Student: A methionine on one of the target's helices lies among several binder side chains. The target is chorismate mutase from a Spirochaetales bacterium: MESRVVAIRGAIQIAEDSCTAIGEATGRLFHAICMANTLLEEEMISIMFSLTPDLKSMNPATALRRNYPSIMVPLFCTQEAVIEGMLPRTIRVIIHCYSTREEIKHIYLDGAATLRRDLENNYS

The starting minibinder is: GVPRLLQQIKQVAEEAKTVTGAVNSFKLAQRARGVQKRALEARATGKVTDEEDRMISRIDAMAKKLMAILPAKVEEGYANQ

How do they meet?

Tutor: The binder's second and third helices both reach that residue, the target's Met35. All structures and binding outcomes here are computed, not measured. Each round is compared with the parent, the best design so far.

Student: With p.Gln11Glu and p.Pro71Ala together, is predicted binding more or less avid?

Tutor: More avid, so both carry forward. Binder position 11, in the first helix, makes no lasting target contact either way. Ala71, in the third, rests on the target's Met35 as proline did. Alanine may suit a helix better, but neither swap is tested alone.

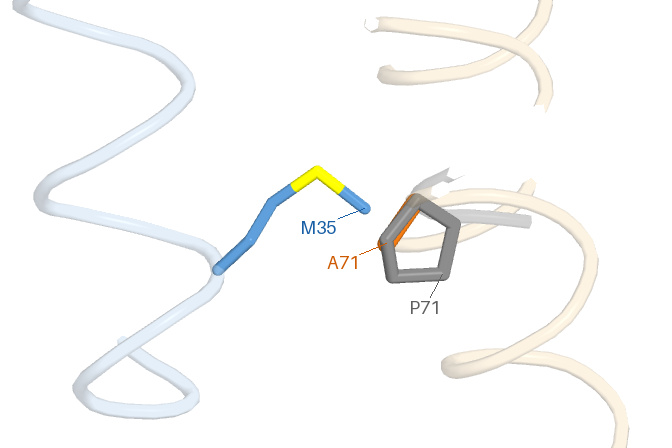
The p.Pro71Ala swap beside Met35, with the old side chain gray, the new one orange and target residues blue. Only one of the repeated predictions is pictured each time, with dashes for its possible hydrogen bonds; the description keeps to bonds found in a majority of the models.

Student: Is p.Tyr78Phe expected to bind worse?

Tutor: Yes, worse. In the third helix, Tyr78 hydrogen-bonds to the target's His31 and the backbone of Gly27 and Arg28. Phenylalanine still lies against them but has no hydroxyl, so the lost bonds probably explain the drop.

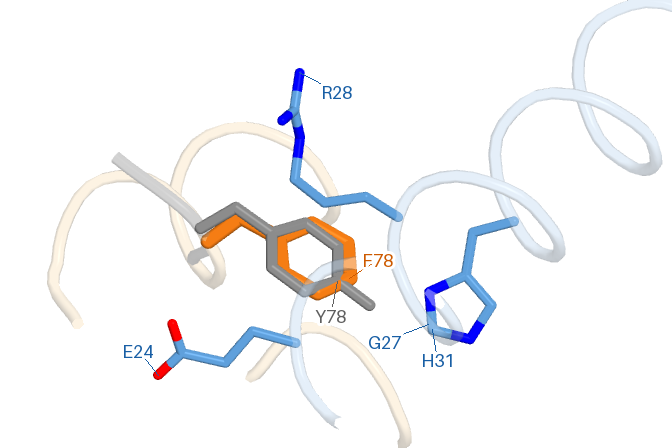
The p.Tyr78Phe swap with target Glu24, Gly27, Arg28 and His31.

Student: Can p.Ala29Trp out-bind the parent?

Tutor: It is predicted to, and joins the parent. Ala29, in the second helix, only grazes the target's Met35. Tryptophan spreads across Cys34, Met35 and Thr38, plausibly burying a largely nonpolar patch that alanine leaves open.

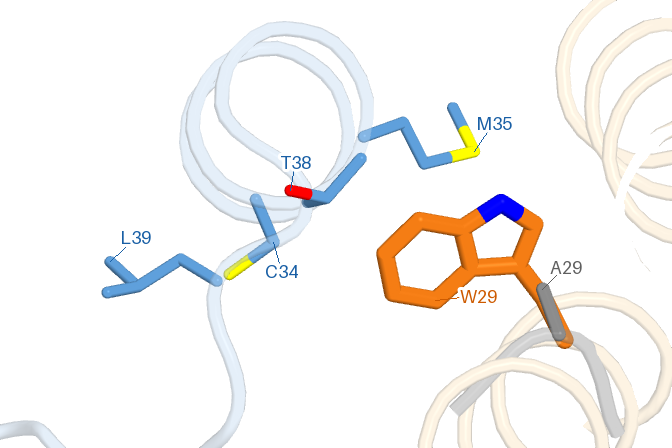
The p.Ala29Trp swap with target Cys34, Met35, Thr38 and Leu39.

Student: I need something at least as good as the parent. Does p.Phe26Asn clear that bar?

Tutor: No, its predicted binding falls short. Phe26, in the second helix, nestles among the target's Phe30, His31, Cys34, Met35 and Tyr68. Asparagine hydrogen-bonds to Tyr68 but leaves Phe30 and Cys34, apparently a poor trade in such a hydrophobic spot.

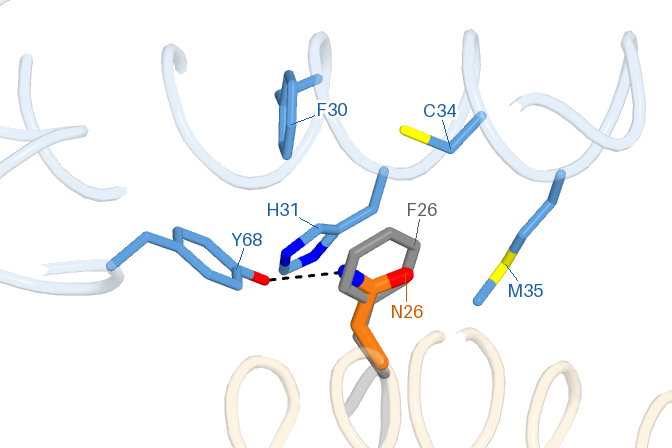
The p.Phe26Asn swap with target Phe30, His31, Cys34, Met35 and Tyr68.

Student: Is p.Lys27Arg modelled as more or less avid?

Tutor: About equally avid, so lysine stays. This second-helix position exchanges contact with the target's Tyr68 for a hydrogen bond to the Asn67 backbone, seemingly an even trade.

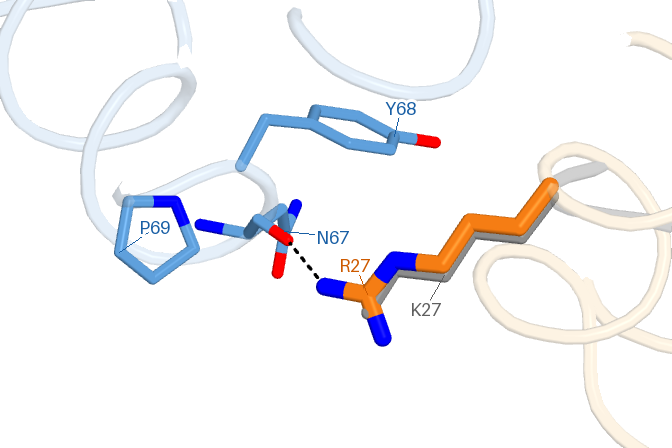
The p.Lys27Arg swap with target Asn67, Tyr68 and Pro69.

Student: Does p.Ala22Glu weaken predicted binding?

Tutor: No, it is about level, and the parent stands. Glutamate reaches from the second helix to hydrogen-bond with the target's His31, which alanine hardly meets. However, binder Tyr78 loses packing against Glu24, Gly27 and His31 of the target, perhaps cancelling the gain.

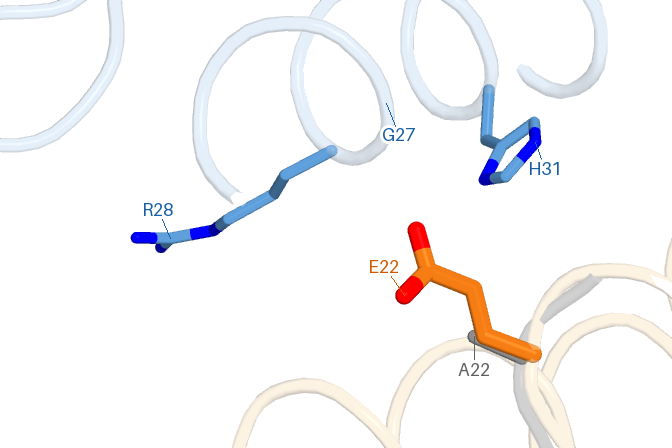
The p.Ala22Glu swap with target Gly27, Arg28 and His31.

Student: Can p.Gly34Asp beat the parent?

Tutor: No, they tie in the prediction, and glycine stays. It just brushes the target's Leu40 from the second helix. Aspartate puts negative charge near the target's Glu42, but binder Arg38 gains a salt bridge to that glutamate, possibly offsetting the repulsion.

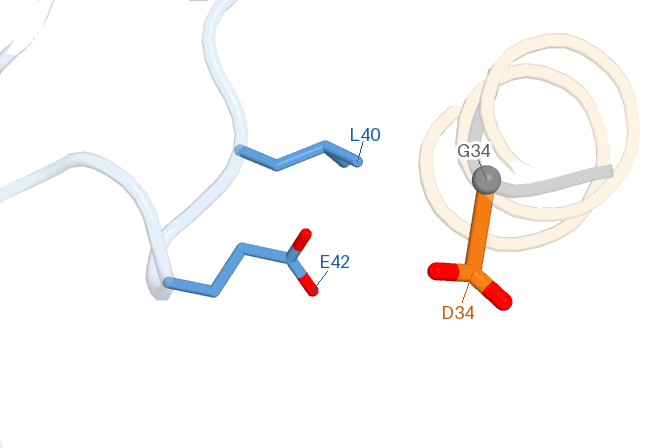
The p.Gly34Asp swap with target Leu40 and Glu42.

Student: Does p.Tyr78Arg at least equal the parent?

Tutor: Yes, it is predicted to match it, without replacing it. Arginine gives up tyrosine's backbone bonds and brings like charge near the target's Arg28. It keeps the hydrogen bond to His31, which phenylalanine lacks, suggesting that bond matters more than the ring.

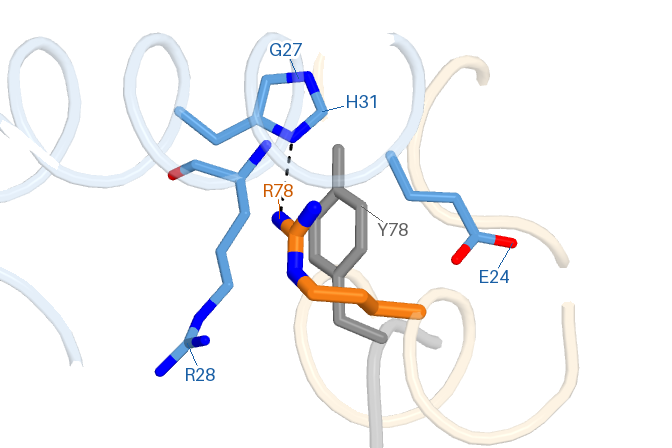
The p.Tyr78Arg swap with target Glu24, Gly27, Arg28 and His31.

Student: Do p.Phe26Leu and p.Gln81Ser together make predicted binding more or less avid?

Tutor: Far less avid. Leucine retains most of phenylalanine's neighbours but misses the target's Cys34. Serine, at the binder's tail, scarcely reaches the target's Glu24, where glutamine rests. Both shorter side chains cover less surface, and either could be responsible.

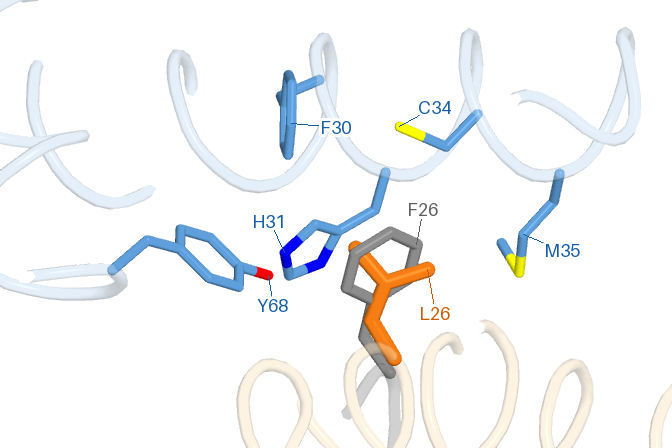
The p.Phe26Leu swap with target Phe30, His31, Cys34, Met35 and Tyr68.

Student: Is p.Trp29Glu expected to bind worse?

Tutor: Yes, far worse. Glutamate abandons the target's Cys34 and Thr38 and only skims Met35, while binder Arg33 loses its hydrogen bond to the target's Thr38 backbone. A charged group seems a poor cover for this patch.

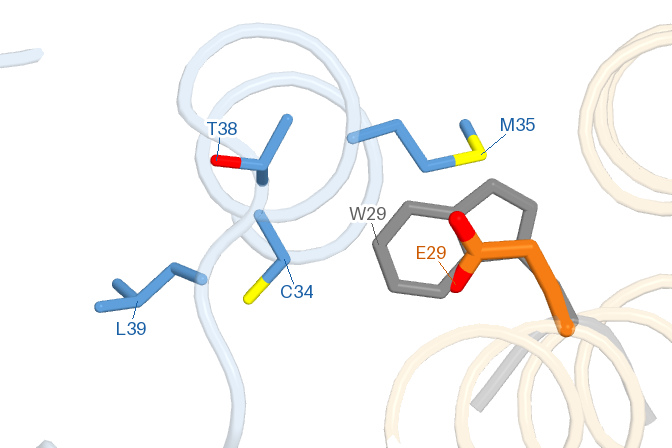
The p.Trp29Glu swap with target Cys34, Met35, Thr38 and Leu39.

Student: Can p.Phe26Tyr with p.Lys37Arg outdo the parent?

Tutor: No, the pair falls short in the prediction. Tyrosine keeps phenylalanine's contacts. Arg37, in the second helix, keeps lysine's salt bridge to the target's Glu42 and adds Glu43 and Leu40. Binder Trp29 slips off the target's Cys34, but otherwise the contacts leave the drop unexplained.

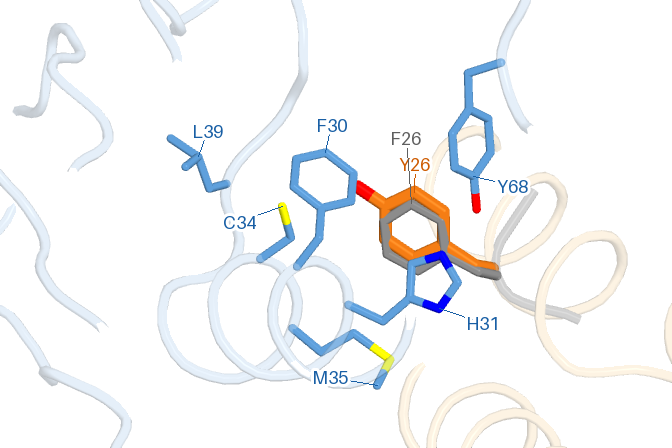
The p.Phe26Tyr swap with target Phe30, His31, Cys34, Met35, Leu39 and Tyr68.

Student: Does p.Arg33His meet the parent's standard?

Tutor: No, its predicted binding falls far short. Like arginine, histidine reaches from the second helix to the target's Thr38 and Leu40 and bonds to the Thr38 backbone, so those contacts don't explain it. Binder Trp29, Ala71 and Tyr78 each lose some packing, hinting at a shifted fit.

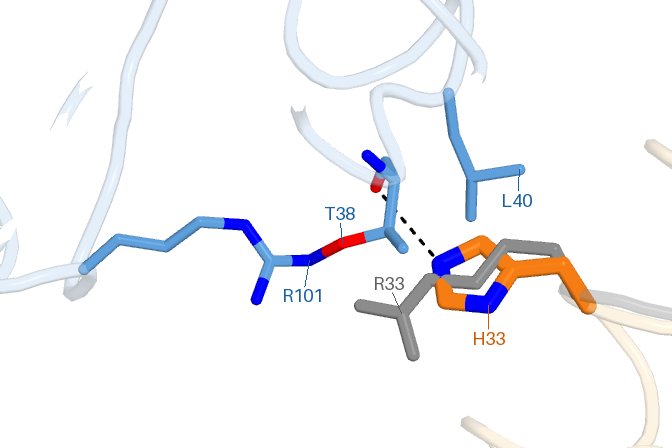
The p.Arg33His swap with target Thr38, Leu40 and Arg101.

Student: Is p.Arg33Trp plus p.Lys37Arg modelled as more or less avid?

Tutor: Far less avid. Tryptophan still lies on the target's Thr38 and Leu40 but lacks the backbone bond, and binder position 37 loses its salt bridge to the target's Glu42. Blame can't be divided, though both rings tried at 33 accompany large drops, suggesting that a long, flexible chain fits better.

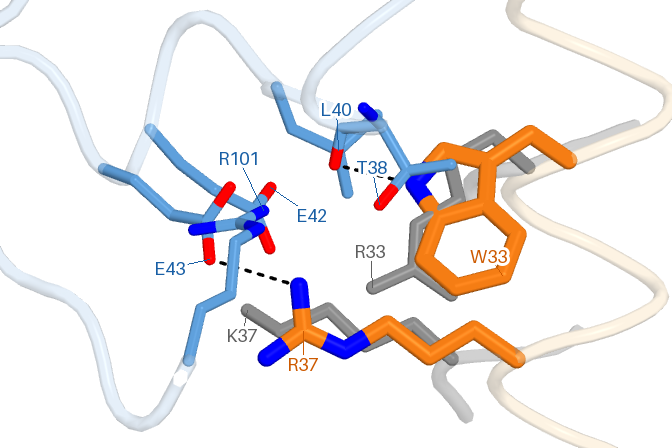
The p.Arg33Trp and p.Lys37Arg swaps with target Thr38, Leu40, Glu42, Glu43 and Arg101.

Student: Is p.Val23Asn going to bind worse?

Tutor: No, about equally in the prediction, so valine stays. It sits in the second helix against the target's Asn67 and Tyr68. Asparagine hydrogen-bonds to Asn67 instead, which apparently compensates.

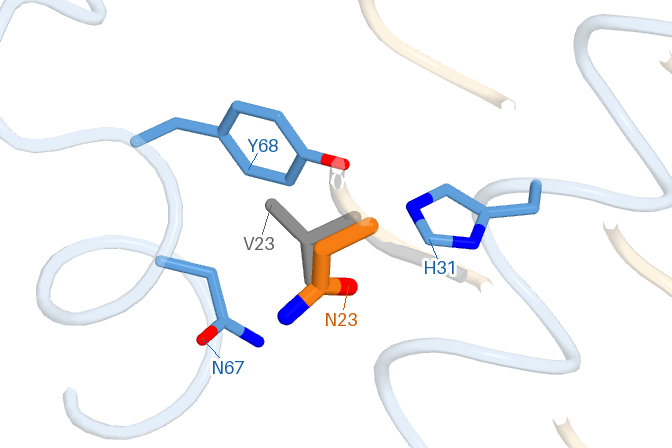
The p.Val23Asn swap with target His31, Asn67 and Tyr68.

Student: Can p.Gln30Met out-bind the parent?

Tutor: No, a tie is predicted, and glutamine stays. Methionine settles from the second helix onto the target's Leu40 and Tyr68, which glutamine only brushes in this parent. Extra nonpolar contact here seems to add little.

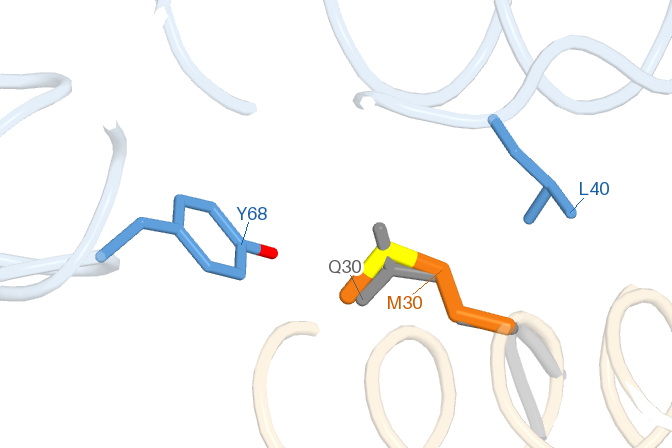
The p.Gln30Met swap with target Leu40 and Tyr68.

Student: Is p.Tyr78Glu at least as good as the parent?

Tutor: Yes, it is predicted to surpass it, and becomes the parent. Glutamate sheds tyrosine's backbone bonds and much of its packing, but still rests on the target's Arg28 and hydrogen-bonds to His31. Negative charge near Arg28 may help, although no salt bridge appears.

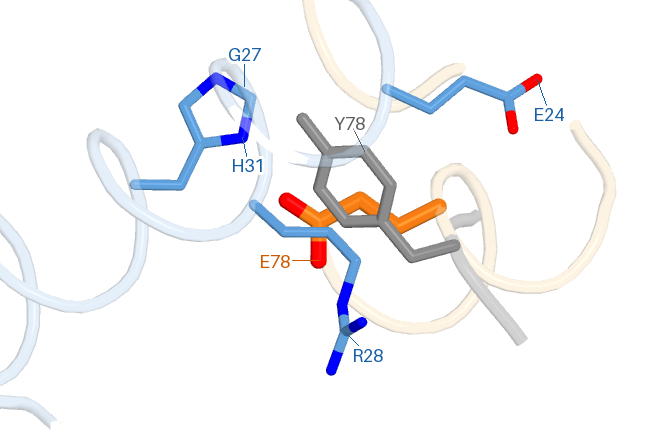
The p.Tyr78Glu swap with target Glu24, Gly27, Arg28 and His31.

Student: With p.Phe26Ser and p.Lys37Arg, is predicted binding more or less avid?

Tutor: Less avid. Serine touches the target's His31 and bonds to Tyr68 but leaves Phe30, Cys34 and Met35. Arginine keeps Leu40 yet loses the salt bridges this parent's lysine makes with Glu42 and Glu43. Either loss could matter.

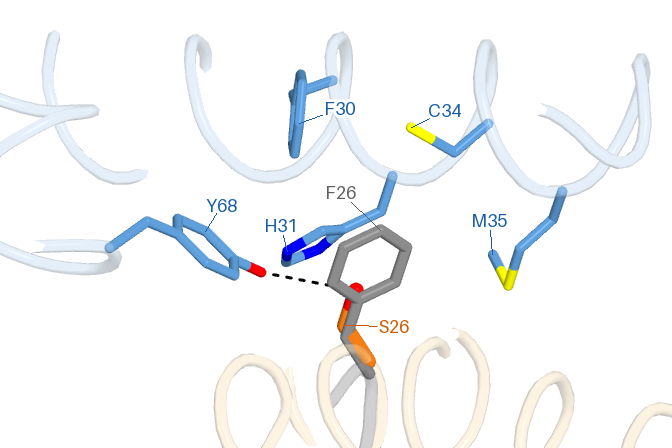
The p.Phe26Ser swap with target Phe30, His31, Cys34, Met35 and Tyr68.

Student: Are p.Val23Ala and p.Val74Ala together expected to bind worse?

Tutor: Yes, worse. Ala23 keeps the target's Tyr68 but loses Asn67, while Ala74, in the third helix, no longer holds the target's His31 and Met35. Thinner packing is the likely cause, though the two swaps can't be separated.

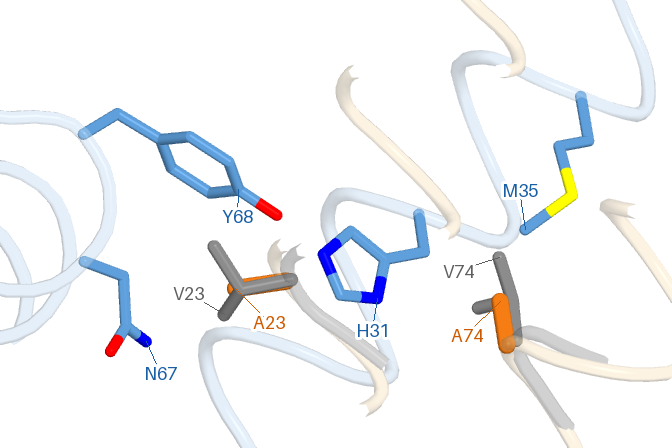
The p.Val23Ala and p.Val74Ala swaps with target His31, Met35, Asn67 and Tyr68.

Student: Which design comes out best overall?

Tutor: The one carrying p.Gln11Glu, p.Ala29Trp, p.Pro71Ala and p.Tyr78Glu. It is predicted to bind far better than the start, with a confidently modelled interface: GVPRLLQQIKEVAEEAKTVTGAVNSFKLWQRARGVQKRALEARATGKVTDEEDRMISRIDAMAKKLMAILAAKVEEGEANQ

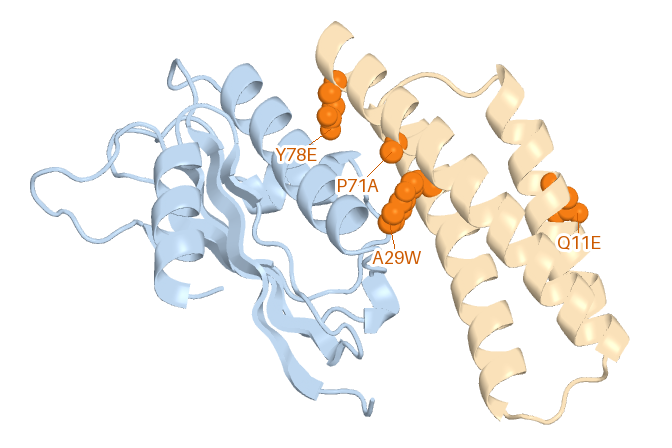
The final complex, with the target pale blue, the binder pale orange and side chains that differ from the start as orange spheres.

Student: What does this target want from a binder?

Tutor: The predictions favor large aromatic side chains over the nonpolar surface around the target's Cys34 and Met35: binder Phe26 and Trp29, with Ala71 and Val74 alongside. At binder position 78 they favor a hydrogen-bond partner for the target's His31, with glutamate the best tried. Along the target's Thr38 to Glu43 stretch, they favor keeping Arg33 and Lys37, though lysine is only ever replaced alongside another swap. Binder positions 22, 23, 27, 30 and 34 tolerate the single swaps tried, without gain.

They disfavor small polar residues at 26, glutamate at 29, rings at 33, a purely nonpolar ring at 78, and trimming the valines at 23 and 74 together.